User: Which surface of the target does this antibody Fv cover? The target is 8-oxo-dGTP diphosphatase from Candidatus Nanohaloarchaea.

Target sequence: MEYKGEVALGIIRNQGKYLIMIRSNSNSSSGKWAFLGGKIKDQETPNEAVKREIKEETNLDAEILGSGESYQDKGELGSWKMHPFLLKAKSRNVRMNQEHDRHRWIHLDELSELDTLGDTKAPQKMDLI

Starting design: VH: QVQLVQSGAEVKKPGASVKVSCKGSGYDFEDFFIHWVRQAPGQRLEWIGEILPDDGKTKYNQKFKGRVTLTVDISASTAYMELSSLRSEDTAVYYCARLIIFGLVVPPTDIWGQGTLVTVSS VL: DVVMTQSPLSLPVTPGEPASISCRSSQSSLDDNGTIFVNWYLQKPGQSPQLLIYGTSNRASGVPDRFSGSGSGTDFTLKISRVEAEDVGVYYCMQRFRGLVTFGQGTKVEIK

A model of the two together, with the target as the first chain:
């Protein structure tokens, strides 16, 4: 199986709500809600990647609570190997970088009502829902 | 240091209810599911349900749906299991546990309470 | 509706010898990344269950390396490379699937 790359995906929780964001990049996934994630760099562990992405994209302080088994995410432009993480954020004070336009803190039962990118399986695979 | 401590043994009559408490210490209680599991004498472990203290979300074994209620008091770091309409076959040791649902970066282990014997007899 | 079936149900062992316990899940369908996770527990007489293996193959904190887990699909195995006297008790496999937890019927391990 060939992947386009590997992604660390952060399911970030604060007091019962979960962070989702809308990417600002022009592509087929622009304008859709997704959990925070980013490409894992060469010589970087999935843990290091998720912490870096959270800091870069939100400036949140977050503690990894756990990780799930990696899985394939088939997108419109290819397949990615996903490394999901659950994290506890110390606050909801997100400072977004240029990669995202908006953010929301949701209860997971709201997820079915949102126009989401194809990574919505992670909460179920991590037994959160 | 990290532990779950349960309330003491209970003796109940058929038709009554029982409420077992489970107090967590040494960790951030709200962040992890609390599971409830029972074991009748000489029998296998039987899962009752789970609750995430952070948002109060529950799931129940269908066998117990309608008779069991799981709740939490976050300020007291305590979970509760209430089982109603008790029958003699509900006689069992009831455990609370923090089970590993997914891998953790900290030392991975389960935490189990000591168990609470509930005896249902006329 | 998942049933976890263990084999054997009774396992007399000689200290120093290897032992193996199998567990089969009745979950017949694996959709998308449908990976079954199996945990293994030891319940010693008069004690709460103790986690040995989580996520099919990962040893829990403090568990000796003589315990190992393996498996894929619906078939899973716990191995003890050299049984010791303190290993007696009842071993349970456990599966999570869509938030539901199911235990196997148990395997009683005792010194013969």
């Amino acid at each position: 199986m060939e992947y386009k790359g590997e992604v660390a995906l952060g399911i970030i929780r604060n007091q019962g709500k979960y962070l989702i964001m809308i990417r600002s990049n022009s592509n087929s996934s622009s304008g859709k809600w997704a959990f925070l994630g980013g490409k894992i760099k060469d010589q970087e562990t999935p843990n290091e990647a998720v912490k870096r992405e959270i800091k870069e994209e939100t400036n949140l302080d977050a503690e990894i609570l756990g990780s799930g088994e990696s899985y394939q995410d088939k997108g419109e432009l290819g397949s990615w190997k996903m490394h999901p993480f659950l994290l506890k954020a110390k606050s909801r004070n997100v400072r977004m970088n240029q990669e995202h336009d908006r953010h929301r803190w949701i209860h997971l039962d709201e997820l079915s009502e949102l126009d989401t990118l194809g990574d919505t399986k992670a909460p179920q695979k991590m037994d959160l829902i | 240091q990290v532990q779950l401590v349960q309330s003491g043994a209970e003796v109940k009559k058929p038709g009554a209810s029982v409420k077992v408490s489970c107090k967590g210490s040494g960790y951030d209680f709200e962040d992890f599911f609390i599971h409830w599991v029972r074991q009748a004498p000489g029998q296998r472990l039987e899962w009752i349900g789970e609750i995430l203290p952070d948002d109060g979300k529950t799931k129940y074994n269908q066998k117990f749906k309608g008779r069991v209620t799981l709740t939490v008091d976050i300020s007291a770091s305590t979970a509760y299991m209430e089982l109603s309409s008790l029958r003699s076959e509900d006689t069992a040791v009831y455990y609370c546990a923090r089970l590993i649902i997914f891998g953790l970066v900290v030392p991975p282990t389960d935490i189990w309470g000591q168990g609470t014997l509930v005896t249902v007899s006329s | 509706d998942v049933v976890m079936t263990q084999s054997p149900l009774s396992l007399p062992v000689t200290p120093g010898e290897p032992a193996s316990i199998s567990c089969r899940s009745s979950q017949s369908s694996l959709d998308d990344n449908g990976t079954i996770f199996v945990n293994w527990y030891l319940q010693k007489p008069g004690q709460s269950p103790q986690l040995l293996i989580y996520g099919t193959s990962n040893r829990a904190s403090g568990v000796p390396d003589r315990f190992s887990g393996s498996g894929s699909g619906t078939d899973f195995t716990l191995k003890i490379s050299r049984v010791e006297a303190e290993d007696v008790g009842v071993y349970y496999c456990m599966q999570r699937f869509r938030g539901l937890v199911t235990f196997g019927q148990g395997t009683k391990v005792e010194i013969k």

Reply: It covers a patch of strands, loops and helix where the target's charged Arg13, Glu69, Lys88 and Asp127 lie alongside its nonpolar Leu65, Leu86 and Met126. All structures and outcomes here come from computation, not from an assay. Numbering is sequential along each chain, and binder residues are marked VH or VL.

User: In which direction does VH D54Y push binding?

Reply: Downward, by prediction. VH Asp54, in CDR-H2, forms a salt bridge with target Arg13, rests against Gln15 and hydrogen-bonds to the Gly16 backbone. The variant cannot be placed reliably, but a bulky, neutral tyrosine probably suits this site less well than a short carboxylate.

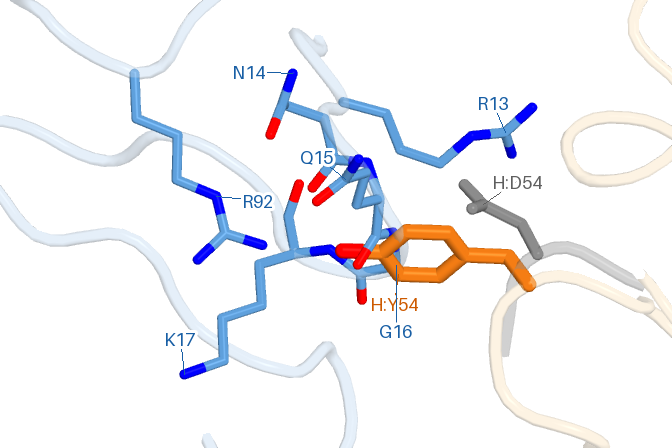
VH D54Y is overlaid on the earlier pose, with the old side chain gray, the new one orange and target residues, including Arg13, Gln15 and Gly16, blue. Throughout, dashed lines are the polar contacts of just the one model drawn; the description keeps to bonds found in a majority of the models.

User: Will VH D31G with VL R96E let the binder engage the target more strongly?

Reply: No, less strongly, as modelled. VH Asp31, in CDR-H1, pairs with target Lys88, lies against Leu65 and makes a backbone hydrogen bond to Arg13. VL Arg96, in CDR-L3, pairs with target Asp127. The new arrangement is uncertain, but glycine removes one complementary charge and glutamate reverses the other, so either could be responsible.

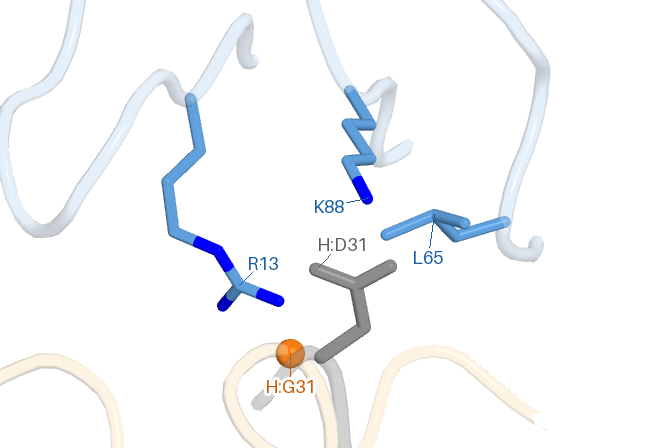
VH D31G is overlaid on the earlier pose beside target Arg13, Leu65 and Lys88.

User: Is VL T35R with VL F37G harmful or helpful to the complex?

Reply: Harmful, the prediction says. In CDR-L1, VL Thr35 has no consistent target contact, while VL Phe37 leans on target Glu69. Losing that ring may cost packing, though no dependable structure emerges and the arginine could also contribute.

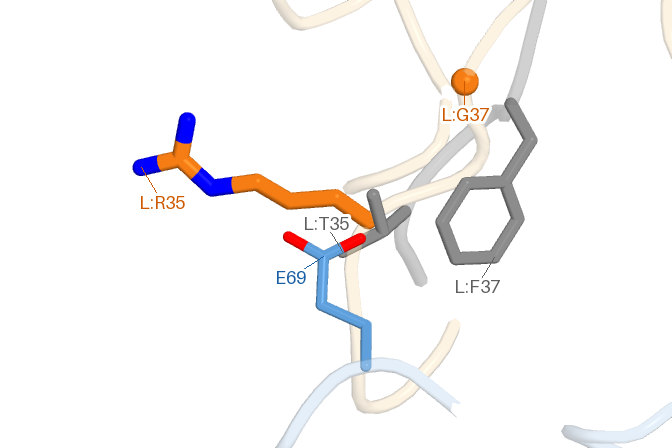
VL T35R and F37G are overlaid on the earlier pose near target Glu69.

User: Gain, loss or no change from VH K57R with VH F102Q?

Reply: A predicted gain, and this becomes the working design. In CDR-H2, VH Lys57 has no steady partner, whereas arginine hydrogen-bonds to the backbone of target Leu128, despite approaching the positive Arg13. In CDR-H3, VH Phe102 sits against target Gly66, Leu86 and Met126, while glutamine only grazes Lys125 and Asp127. The new bond may outweigh the lost packing, but the two changes cannot be judged separately.

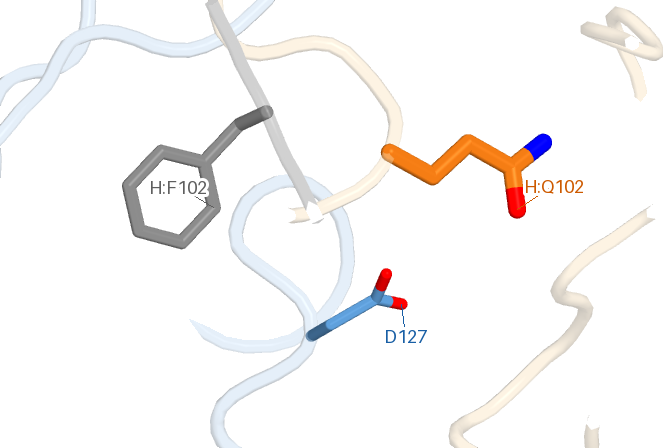
VH F102Q appears near target Asp127, with the old binder overlaid on the new pose.

User: On this background, does VH D54Y make the association less stable?

Reply: Yes, it is predicted to be much less stable. VH Asp54 still holds target Arg13, Gln15 and Gly16 in the working design, and the tyrosine variant again has no reliable placement. The changes carried forward apparently cannot make up for losing this aspartate.

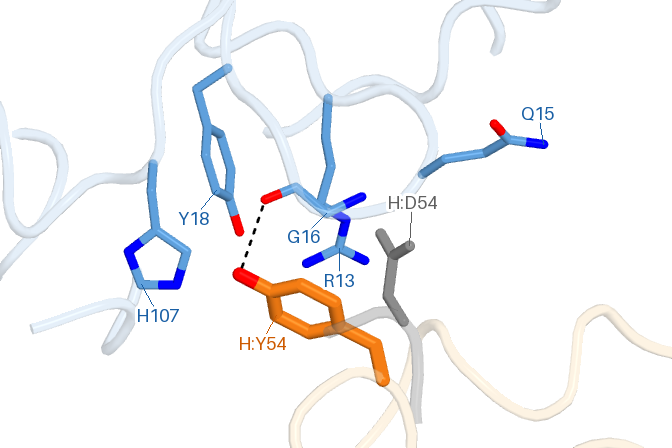
VH D54Y is shown with target Arg13, Gln15, Gly16 and Tyr18.

User: Which way does VH V106S move binding?

Reply: Predicted binding goes down. VH Val106, in CDR-H3, rests on target Gly66. Glycine leaves its backbone open to close packing, which a branched nonpolar side chain probably supplies better than a small polar serine. The serine's own contacts are uncertain.

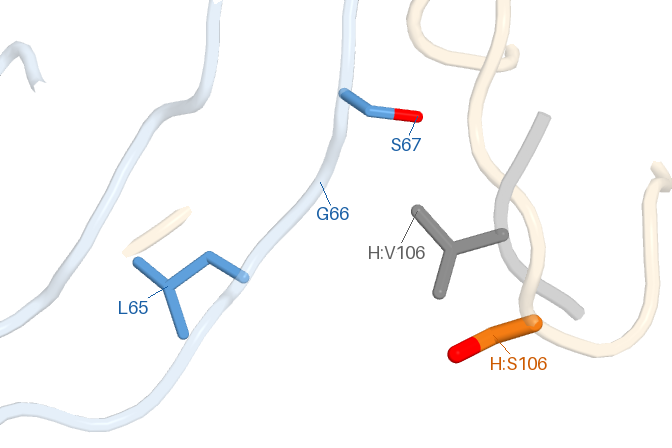
VH V106S is shown beside target Leu65, Gly66 and Ser67.

User: Will VH D31N with VH F33M give a stronger hold on the target?

Reply: No, a far weaker one is expected. Asparagine keeps roughly the shape of VH Asp31 but lacks the charge that pairs with target Lys88. VH Phe33 only brushes target Asp127, though its ring might support the neighbouring loops. With no trustworthy structure for the variant, both explanations stay open.

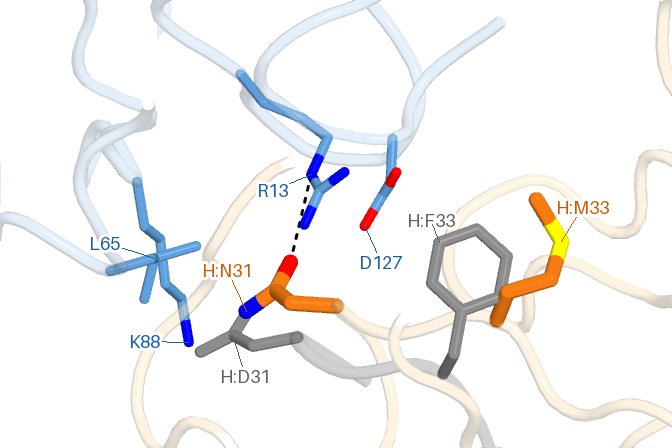
VH D31N and F33M are shown with target Arg13, Leu65, Lys88 and Asp127.

User: Does VH D54Q help or harm the complex?

Reply: It harms the modelled complex greatly, leaving no well-defined pose. Glutamine can hydrogen-bond, but it is neutral and longer than aspartate. Since tyrosine also loses here, the site at target Arg13 and Gly16 seems to want negative charge, short reach or both.

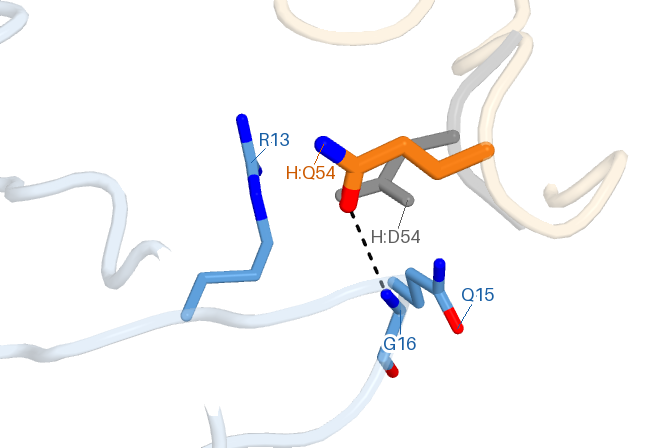
VH D54Q is shown with target Arg13, Gln15 and Gly16.

User: What about VH G103L with VH L104F: loss, gain or neither?

Reply: A computed gain, and both join the working design. VH Gly103 merely skims target Ser67, Gly68 and Glu69, whereas leucine settles against Gly66, Ser67, Leu86 and Met126. VH Leu104 rests on target Gly66, whereas phenylalanine lies over Gly68 and Glu69 and forms a backbone-to-backbone hydrogen bond with Ser67. Together they plausibly help by covering nonpolar surface and fastening CDR-H3 to a target strand.

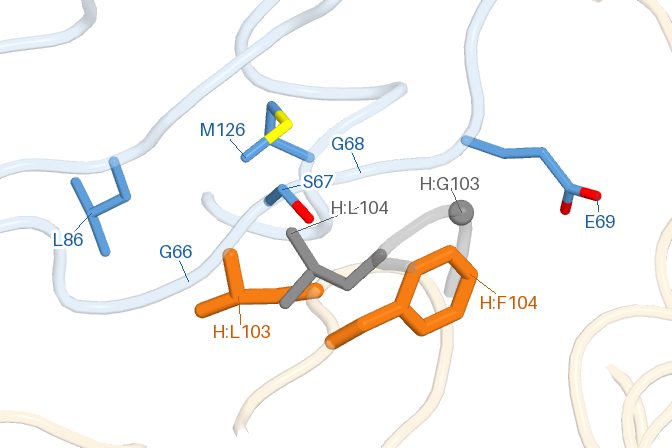
VH G103L and L104F appear with target Gly66 to Glu69, Leu86 and Met126, with the old binder overlaid on the new pose.

User: Does VH I101T with VH L103P destabilize the association?

Reply: Yes, predicted stability falls. VH Ile101 packs against target Asp127, which threonine hardly reaches here. Proline gives up the packing of VH Leu103 for a glancing contact with target Ser67, and VH Phe104 loses its backbone bond to that serine. VL Thr35 gains a backbone hydrogen bond to target Glu69, apparently too little compensation. Proline's constrained backbone may distort the loop, though this pair alone cannot assign blame.

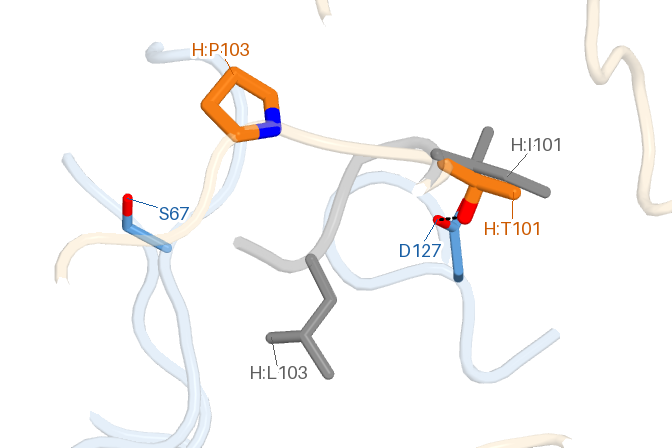
VH I101T and L103P appear with target Ser67 and Asp127, with the old binder overlaid on the new pose.

User: In which direction does VH P107N take binding?

Reply: Sharply downward, by prediction. VH Pro107, in CDR-H3, makes no lasting target contact and the variant's pose is unresolved, so contacts do not explain this. The proline may hold the loop in shape.

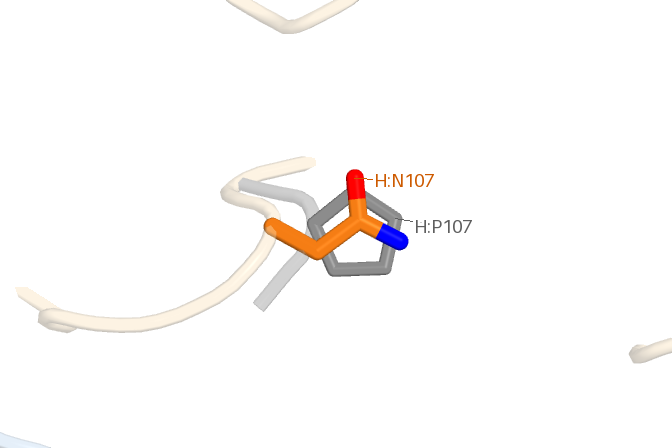
VH P107N is overlaid on the earlier pose, with no target residue close enough to draw.

User: Will the binder engage more strongly with VH D31N and VH F32P?

Reply: No, far less strongly, as computed, and it cannot be positioned with confidence. The pair removes the charge facing target Lys88 and the VH Phe32 ring resting on target Leu65, and proline may also bend CDR-H1. Each variant replacing VH Asp31 loses, but always with a second change present.

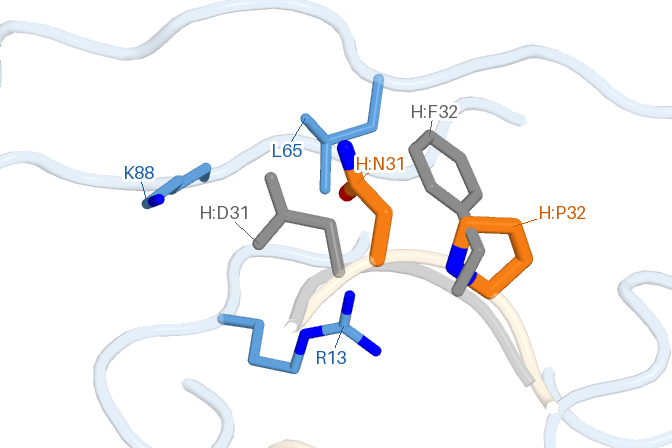
VH D31N and F32P are overlaid on the earlier pose near target Arg13, Leu65 and Lys88.

User: Is VH L52I with VH I101T helpful or harmful?

Reply: Harmful, in the prediction. VH Leu52, in CDR-H2, lightly touches target Arg13 and Tyr18, and isoleucine keeps only the touch on Arg13. VH Thr101 replaces packing against target Asp127 with a hydrogen bond. These contacts do not obviously account for the decline.

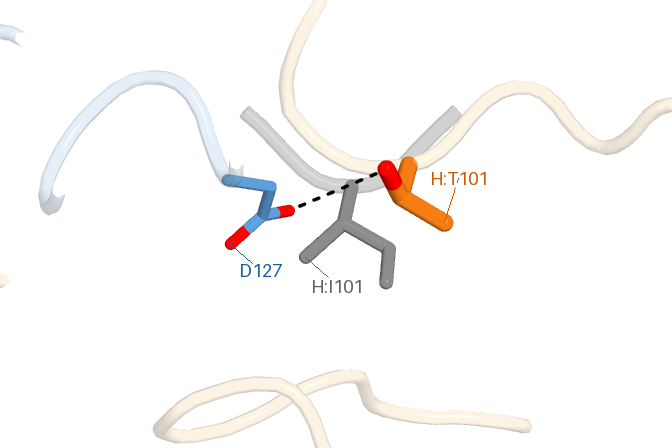
VH I101T is shown beside target Asp127.

User: And VH I101T alone: gain, loss or no difference?

Reply: A predicted gain, so it enters the working design. Threonine keeps isoleucine's branching and offers a hydroxyl that hydrogen-bonds to target Asp127, probably a better match for an acidic residue than hydrocarbon is. This points to VH L52I and VH L103P as the costly changes in the earlier pairs. At VH position 52, branching nearer the backbone may disturb local packing.

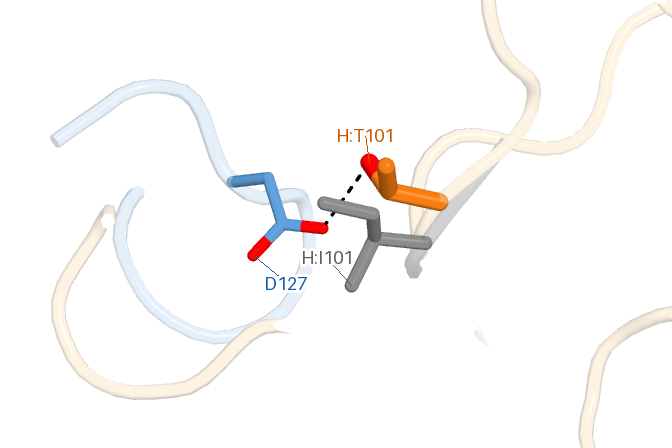
VH I101T is shown with target Asp127.

User: Does VH L103D make the association less stable?

Reply: Yes, far less stable, as modelled. Aspartate makes backbone hydrogen bonds with target Ser67 but abandons leucine's packing on Gly66, Leu86 and Met126. Hydrogen bonds also disappear between VH Arg57 and target Tyr18, VH Gln102 and target Asp127, and VH Phe104 and target Ser67. New contacts from VH Phe104 to target Gly66 and VL Thr35 to target Glu69 do not make up the difference. A charge is probably costly to bury against this nonpolar patch.

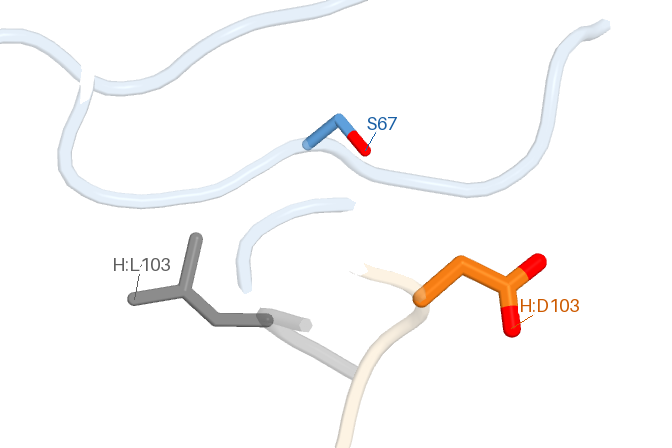
VH L103D appears near target Ser67, with the old binder overlaid on the new pose.

User: Which way do VH Q102D and VH F104S push binding?

Reply: Steeply downward, by prediction. VH Gln102 lies against target Met126 and Asp127, with a backbone hydrogen bond to the latter, while aspartate only grazes Ser67 and Glu69. VH Phe104 bonds to target Ser67 and covers Glu69, while serine scarcely meets Ser67. VH Arg57 also loses its bond to target Tyr18. Added negative charge near the target's acids and loss of the ring may both matter.

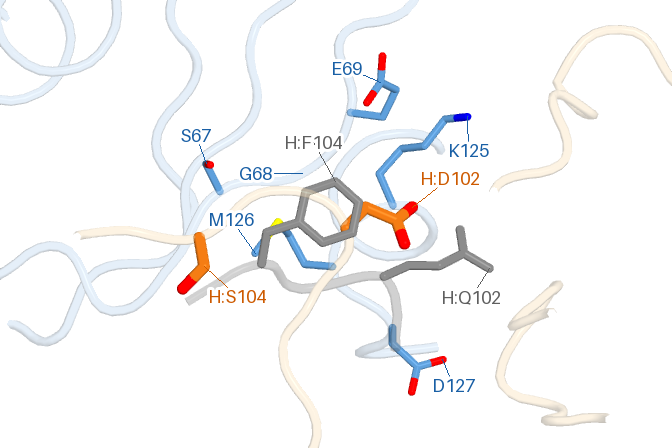
VH Q102D and F104S are shown with target Ser67 to Glu69 and Lys125 to Asp127.

User: Which design comes out best overall?

Reply: The one carrying VH K57R, I101T, F102Q, G103L and L104F, with VL unchanged. It is predicted to bind far better than the start, and its interface is modelled with confidence.

Final design: VH: QVQLVQSGAEVKKPGASVKVSCKGSGYDFEDFFIHWVRQAPGQRLEWIGEILPDDGRTKYNQKFKGRVTLTVDISASTAYMELSSLRSEDTAVYYCARLITQLFVVPPTDIWGQGTLVTVSS VL: DVVMTQSPLSLPVTPGEPASISCRSSQSSLDDNGTIFVNWYLQKPGQSPQLLIYGTSNRASGVPDRFSGSGSGTDFTLKISRVEAEDVGVYYCMQRFRGLVTFGQGTKVEIK

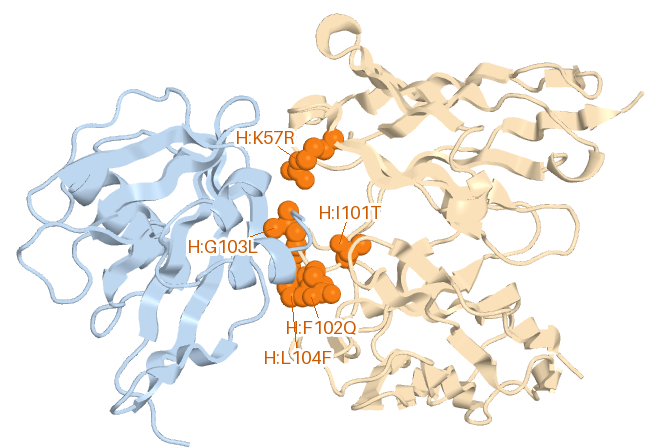
The whole final complex shows the target in pale blue, the binder in pale orange and side chains that differ from the start as orange spheres.

User: So what does this target want from a binder?

Reply: The predictions favor complementary charges: VH Asp54 at target Arg13, VH Asp28, Glu30 and Asp31 around target Lys88, and VL Arg96 at target Asp127. Of these, VH Asp54 has the most direct support. They also favor hydrogen-bond donors, with VH Thr101 reaching target Asp127 and, on evidence from a paired change, VH Arg57 reaching target Tyr18 and Leu128.

In CDR-H3, the favored arrangement puts neutral VH Gln102 beside target Asp127, nonpolar VH Leu103 on target Leu86 and Met126, and aromatic VH Phe104 over target Glu69, its backbone bonded to Ser67.

The predictions argue against removing the paired charges, putting aspartate or proline at VH position 103, and shrinking side chains that pack, such as VH Val106 and possibly VH Phe104 and VL Phe37. They also favor keeping VH Leu52 and VH Pro107, which appear to matter despite little or no contact with the target.